# Designing a nanobody against a PRC-barrel domain protein

The target is a PRC-barrel domain protein from Methanotrichaceae.

Target sequence: MQIEITALLDQDVYTQRGIFVGRVDDVVLDPDVGEVSGLALGNVNRSFLDLKGRGIIIPYRGVTAVGDIIITKHFGTVPVPYSDEKKG

Starting nanobody, numbered sequentially rather than by an antibody scheme: QVQLVESGGGLVQAGASLRLSCAASGSIIYTLRLKMGWYRQAPGKQRELVAAIRIILGDTNYADSVKGRFTISRDRAKNMVYLQMNSLKPEDTAVYYCNFYYKLLGVVEYSWGQGTQVTVSS

Backbone model:
Amino acid sequence: MQIEITALLDQDVYTQRGIFVGRVDDVVLDPDVGEVSGLALGNVNRSFLDLKGRGIIIPYRGVTAVGDIIITKHFGTVPVPYSDEKKG
Amino acid sequence: QVQLVESGGGLVQAGASLRLSCAASGSIIYTLRLKMGWYRQAPGKQRELVAAIRIILGDTNYADSVKGRFTISRDRAKNMVYLQMNSLKPEDTAVYYCNFYYKLLGVVEYSWGQGTQVTVSS
């Protein structure tokens, strides 16, 4: 429902442990099925994710609650994987 | 990158109708802010907005000069936007450009098509 989709805008997103992730700036849809596929987050918690001021898109399938705030599973990308230079 | 291809332009007499089509292709992220529309430019004039639609939300915006005569619509499944132009006037003569616009996380993306000529003779 279109009203429910716009109600996601400007909502704060937290992990299940209560860690602030960011605020919904936009909603991403899958055009083939017409369903929400992701949330584009701005105001991302820099202590948690060092994205150099950039936003993130999180998968909607990880969202476990929507109300006054949004709760998402620890998306596995959250521990800013100290990712590739150490490995190589 | 999004690529836009317009079609449907031509030469018609005043009072006639035309339907312009715009096909979008490429990597499209469908957000609530995704907007497509039509602009036009007559020789020696600035490009002006004709009509725009937010693809997901469906709301429309029209220039005053075309309200009641032109209708913008979209087909999300086909990545198509249409401009139905009724009661055409010689003043509508211009190159019509399809436009793609969105803003995502502070980054603005937009694209223009090559344009399609619409000529309305009296």

All structures here are computer models, and their binding effects are predicted rather than measured.

## Round 1: L105Y

The binder's L105, in CDR3, rests against the target's D25, A40, L41, G55 and I56, and its backbone hydrogen-bonds to D25. Predicted binding after L105Y is on par with that of the running best, the starting design, which stays in place.

Tyrosine contacts the target's D25, L41 and G42 but gives up the hydrogen bond. Elsewhere, the binder's R33 gains a salt bridge to the target's D10. Gains and losses may simply cancel.

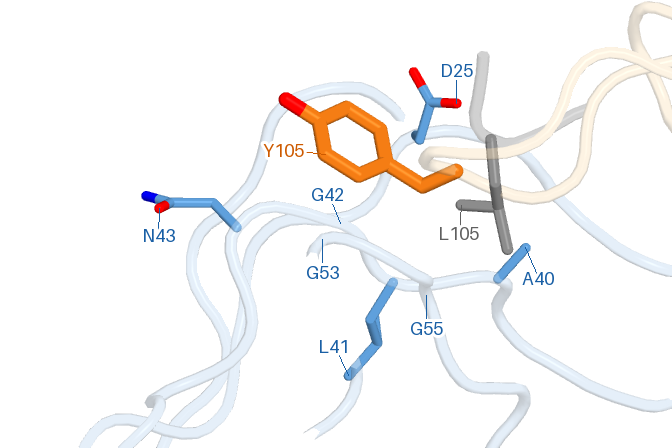
L105Y near the target's D25, A40, L41 and G42, with the old side chain gray, the new one orange and target residues blue. Dashes in these pictures mark polar contacts in a single prediction; the text goes by what most predictions agree on, which may be fewer bonds.

## Round 2: Y30R and L32W

In CDR1, Y30 lies against the target's P31 and pairs backbone to backbone with its L29. The binder's L32 nestles among the target's I5, T6, L9 and V27, with backbone hydrogen bonds to D26 and V27. Here's the takeaway for Y30R with L32W: predicted binding deteriorates sharply, and the pair is dropped.

The model cannot place this binder reliably, so there are no new contacts to read. Tryptophan may be too bulky, or arginine a poor partner for proline, but we cannot separate the two.

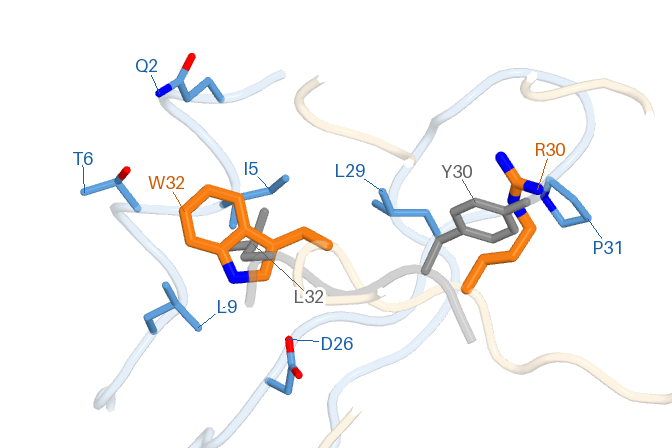
Y30R and L32W near the target's I5, T6, L9, L29 and P31.

## Round 3: I56F

The binder's I56, in CDR2, touches the target's L29 and makes a backbone hydrogen bond to its Q2. Carrying I56F, the binder is essentially unchanged in predicted binding relative to the running best, so isoleucine stays.

The ring keeps the target's L29 and reaches its P31, while the bond to Q2 disappears. A larger hydrophobe seems to fit here without net benefit.

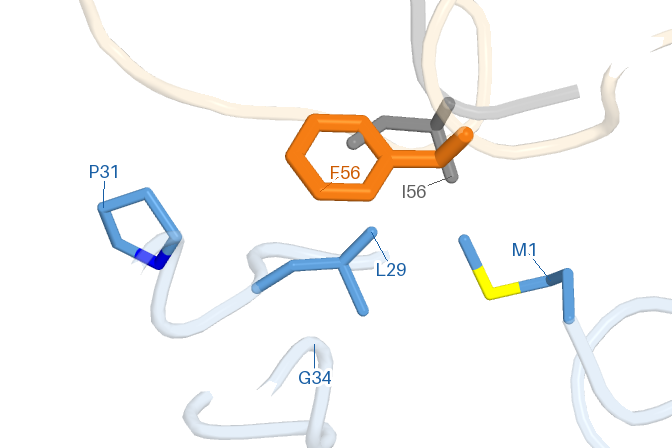
I56F beside the target's M1, L29, P31 and G34.

## Round 4: L32Y

We return to the binder's L32, seated among the target's I5, T6, L9 and V27. The L32Y swap is predicted to spare affinity without raising it, and is not kept.

Tyrosine retains side-chain contact with the target's I5 and L9, and the backbone bonds to D26 and V27 survive. Backbone bonds need no particular side chain, which may explain some of the tolerance.

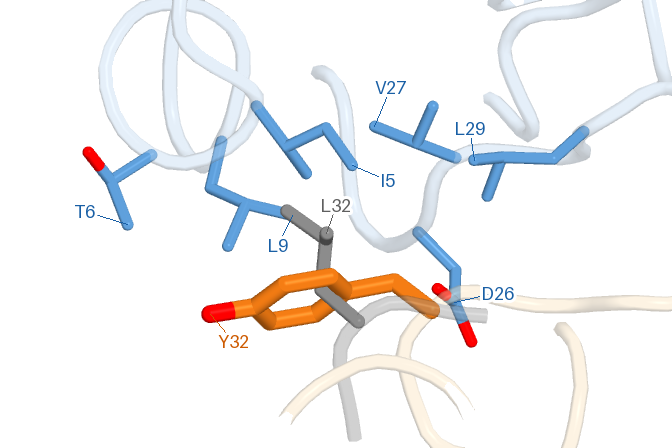
L32Y among the target's I5, T6, L9, D26 and V27.

## Round 5: L32T and L104I

The binder's L32 covers the hydrophobic patch around the target's I5 and L9, while its L104, in CDR3, only grazes the target's D26, A40 and I57. Following L32T and L104I, the modelled complex is about equally stable, and the running best stands.

The small, polar threonine leaves the patch and loses the backbone bond to the target's V27, but adds a hydrogen bond to D26. The binder's I104 settles against the target's A40, I57 and Y82. These gains may offset what leucine provided.

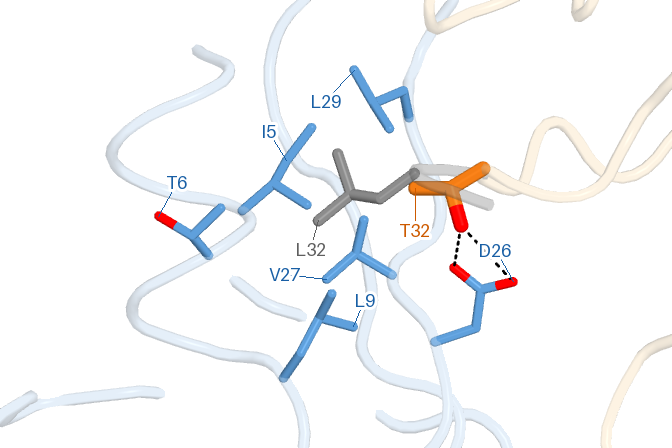
L32T with the target's I5, T6, L9, D26 and V27.

## Round 6: L32H and R33L

Next to the binder's L32 and its hydrophobic patch, R33 forms a salt bridge with the target's D26 and a hydrogen bond to the backbone of D25. Swapped into the running best, L32H and R33L are predicted to impair binding, and both are discarded.

Histidine still reaches the target's I5 and L9, and it hydrogen-bonds to D26. Leucine at 33 makes only glancing contact with D26. Removing a positive charge beside these aspartates is a plausible cause, though histidine may contribute.

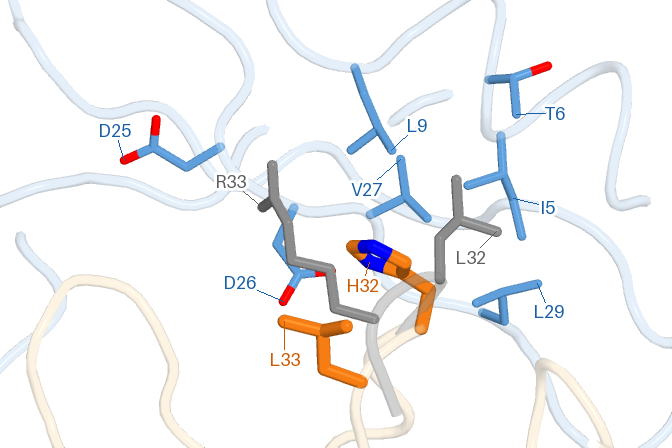
L32H and R33L near the target's I5, L9, D25, D26 and V27.

## Round 7: K103T

The binder's K103, in CDR3, has only marginal contact with the target's D26. Predicted binding after K103T is better than that of the running best, so the swap is carried forward.

Threonine is just as peripheral, and the differences appear elsewhere. The binder's L104 now leans on the target's D26, and its V107 on S83, while its L32 loses the target's T6 and its L105 loses the hydrogen bond to D25. A β-branched residue may help shape the loop, but direct contacts do not explain the gain.

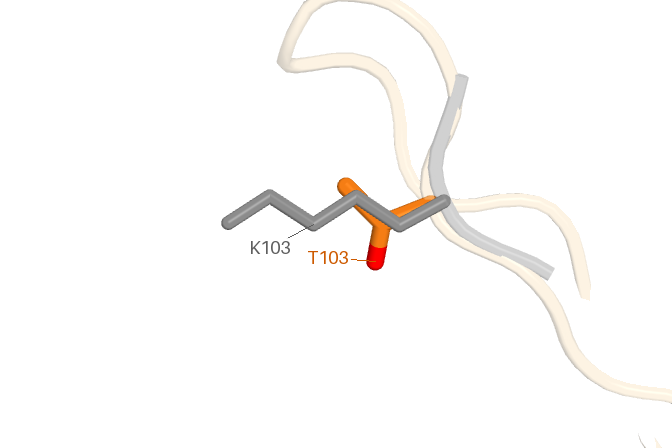
K103T, with the old binder laid onto the new pose and no target residue close enough to draw.

## Round 8: Y102V and V108T

In CDR3, Y102 brushes the target's Y82, and V108 brushes its K87. Here's the takeaway for Y102V with V108T: predicted binding holds steady, and neither is adopted.

Neither new side chain keeps a consistent hold on the target. The old contacts were faint, so there was probably little to lose.

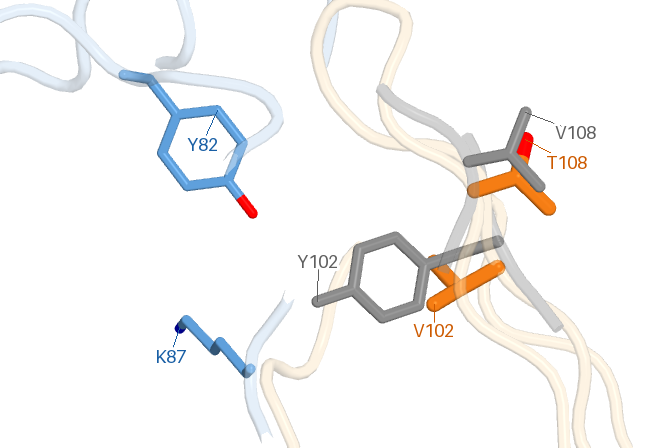
Y102V and V108T near the target's Y82 and K87.

## Round 9: L104E and L105P

The binder's L104 now lies against the target's D26 and Y82, and its L105 against D25, A40, L41, G55, I56 and Y82. Carrying L104E and L105P, the binder is impaired in predicted binding, and the running best is retained.

Both positions disengage, the binder shifts, and its R33 loses the salt bridge to the target's D26. Glutamate brings negative charge toward an acidic surface, while proline restricts the backbone. Either could unseat the loop.

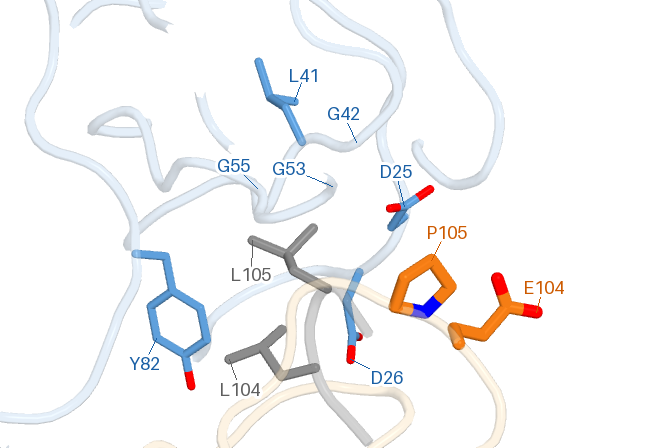
L104E and L105P near the target's D25, D26, L41, G55 and Y82.

## Round 10: Y30W and L104G

The binder's Y30 sits against the target's P31, and its L104 against D26 and Y82. The combination of Y30W and L104G is predicted to compromise affinity and is set aside.

Tryptophan preserves the contact with the target's P31 and the backbone bond to its L29, whereas glycine merely skims D25. The binder again moves and loses the salt bridge from its R33. The missing side chain at 104 looks the likelier cause, although it is not isolated.

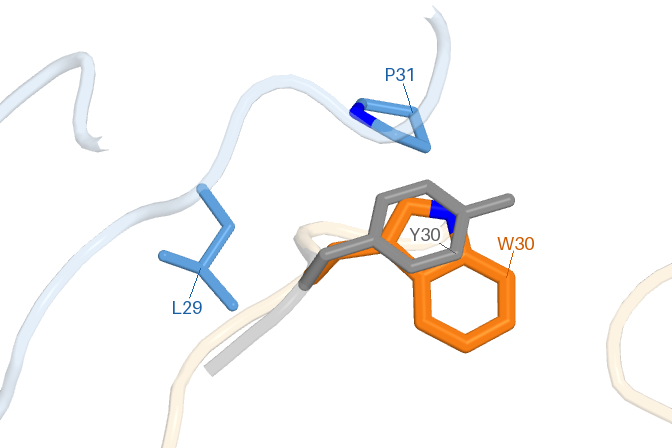
Y30W beside the target's L29 and P31.

## Round 11: L104M

Here the binder's L104, in contact with the target's D26 and Y82, changes alone. Following L104M, the modelled complex is less stable, so leucine stays.

Methionine keeps those partners and adds the target's A40 and I57, and the binder's Y102 gains a hydrogen bond to Y82. The binder's L105 regains its bond to D25 but slips off the target's I56. These contacts do not readily explain the decline, though methionine's flexibility may carry a cost. More contact need not mean better predicted binding.

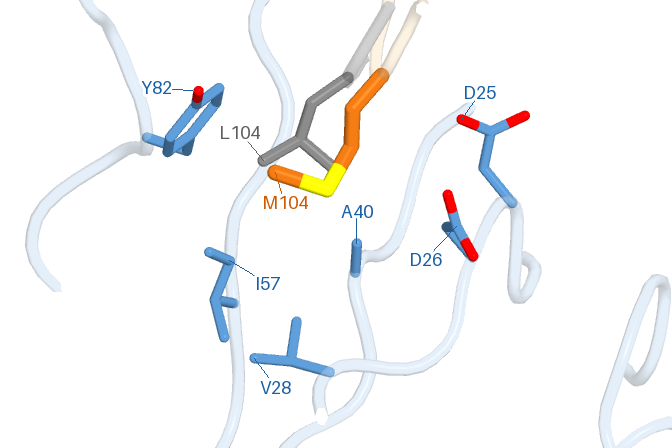
L104M among the target's D25, D26, A40, I57 and Y82.

## Round 12: Y30Q and I56L

The binder's Y30 and I56 both meet the target's L29, the former through its backbone, and Y30 also covers P31. Swapped into the running best, Y30Q and I56L are predicted to weaken binding, and are not retained.

Both new residues keep the same partners, and the binder's V107 loses contact with the target's D84. Glutamine may cover proline less well than an aromatic ring does, but the contacts leave the cause open.

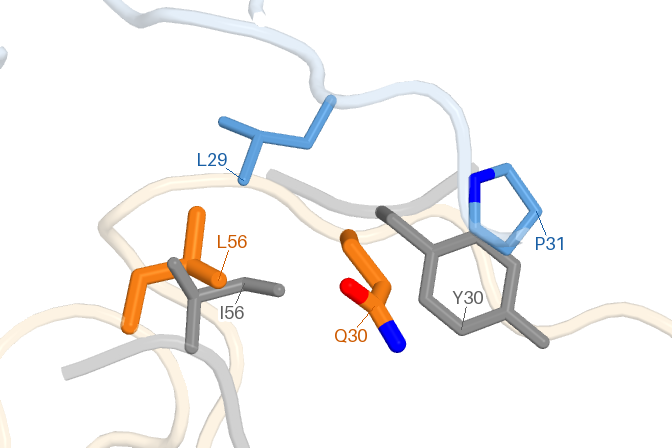
Y30Q and I56L next to the target's L29 and P31.

## Round 13: L105H

The binder's L105 lies against the target's D25 and a largely nonpolar surface of A40, L41, G55, I56 and Y82. Predicted binding after L105H is worse than that of the running best, and the swap is dropped.

Histidine touches the target's G42, G55 and Y82 but leaves the aliphatic residues. The binder shifts, breaking the salt bridge from its R33 to the target's D26. Since the larger tyrosine was tolerated in round 1, before K103T, polarity seems a likelier problem than size.

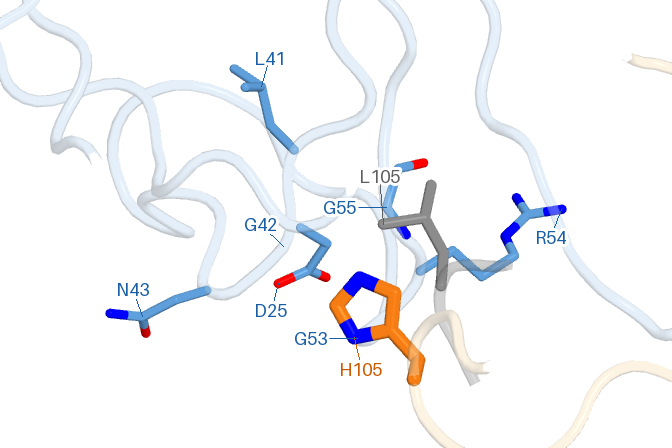
L105H near the target's D25, L41, G42 and G55.

## Round 14: Y30E and L104D

These swaps replace the binder's Y30, on the target's P31, and its L104, on D26 and Y82. Here's the takeaway for Y30E with L104D: predicted binding deteriorates greatly, and the running best stands.

Glutamate keeps the backbone bond to the target's L29 but loses P31, and aspartate finds no lasting partner. The binder moves, and its R33 salt bridge is lost. Charge repulsion and lost hydrophobic contact may both contribute.

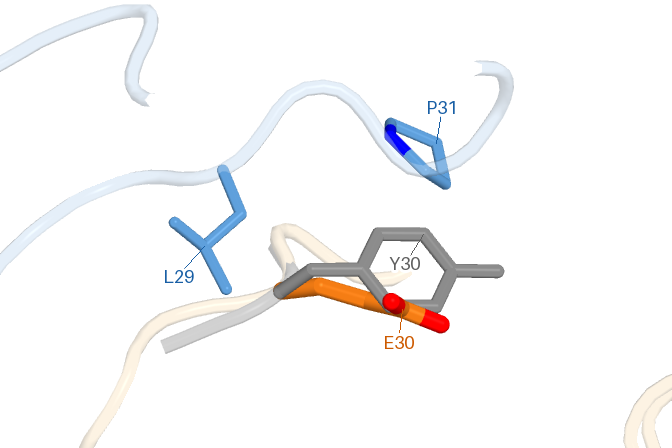
Y30E alongside the target's L29 and P31.

## Round 15: L32Y and V108R

The binder's L32 now contacts the target's I5, L9 and V27, while its V108 only brushes K87. Carrying L32Y and V108R, the binder is impaired in predicted binding, and both swaps are discarded.

Tyrosine behaves as in round 4, arginine finds no stable partner, and the binder's T31 loses its packing against the target's D26. Because L32Y alone was neutral, suspicion falls on arginine, perhaps repelled by K87. That comparison predates K103T, so it is only suggestive.

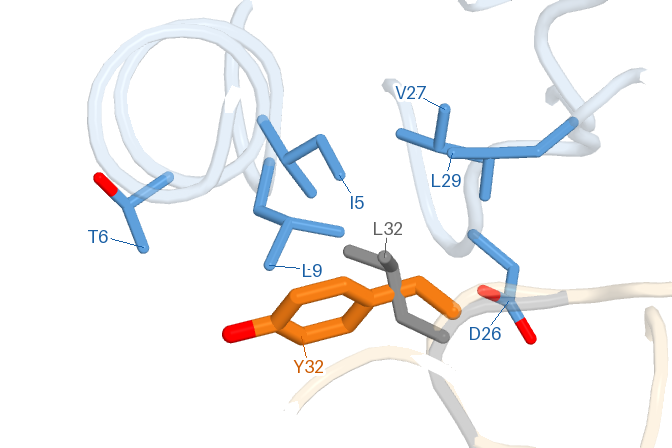
L32Y with the target's I5, L9, D26 and V27.

## Round 16: R33K and Y102L

The binder's R33 forms a salt bridge with the target's D26 and hydrogen-bonds to the backbone of D25, while its Y102 grazes Y82. The combination of R33K and Y102L is predicted to boost affinity and becomes the running best.

Lysine moves the salt bridge to the target's D25 while resting against D26. The binder's T31 gains the target's V28, and its L32 regains T6. Leucine at 102 makes no persistent contact. Lysine may suit the aspartate pair better, but an indirect effect of Y102L is also possible.

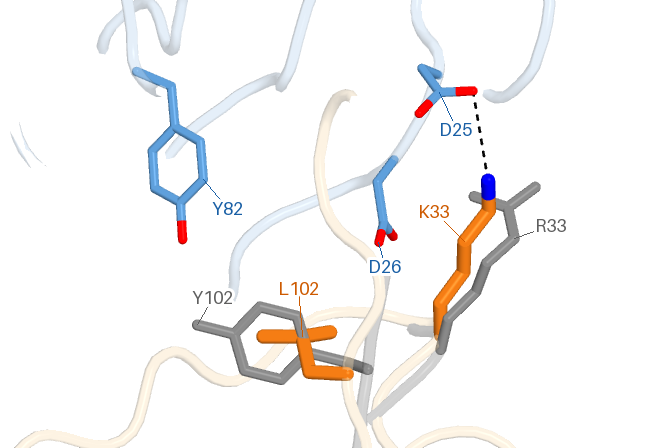
R33K and Y102L with the target's D25, D26 and Y82.

## The final design

The overall best carries R33K, Y102L and K103T. Its predicted binding is far better than the starting design's, and its interface is modelled with confidence.

Final sequence: QVQLVESGGGLVQAGASLRLSCAASGSIIYTLKLKMGWYRQAPGKQRELVAAIRIILGDTNYADSVKGRFTISRDRAKNMVYLQMNSLKPEDTAVYYCNFYLTLLGVVEYSWGQGTQVTVSS

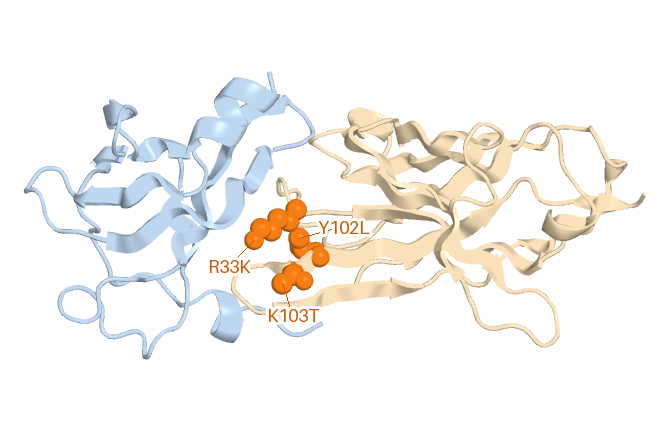
The whole final complex, with the target pale blue, the binder pale orange and side chains that differ from the start as orange spheres.

## What this target wants from a binder

The predictions favor a CDR1 that runs along the target's D25 to L29 strand, with backbone bonds from binder positions 30 and 32. They favor keeping tyrosine at 30 against the target's P31, although it was only ever replaced in pairs. Leucine at 32 suits the target's I5 and L9 patch, with some tolerance for alternatives. Position 33 appears to need a positive charge for the target's D25 and D26, with lysine in the best design.

In CDR2, the predictions accept isoleucine or phenylalanine at 56 against the target's L29. In CDR3, they favor threonine over lysine at 103, and leucines at 104 and 105 against the target's Y82 and the surface around its A40 and L41.

They disfavor methionine at binder position 104 and histidine at 105. On weaker evidence from paired swaps, they also argue against acidic residues at 30 or 104, glycine at 104, proline at 105, arginine at 108, losing the charge at 33, and combining arginine at 30 with tryptophan at 32.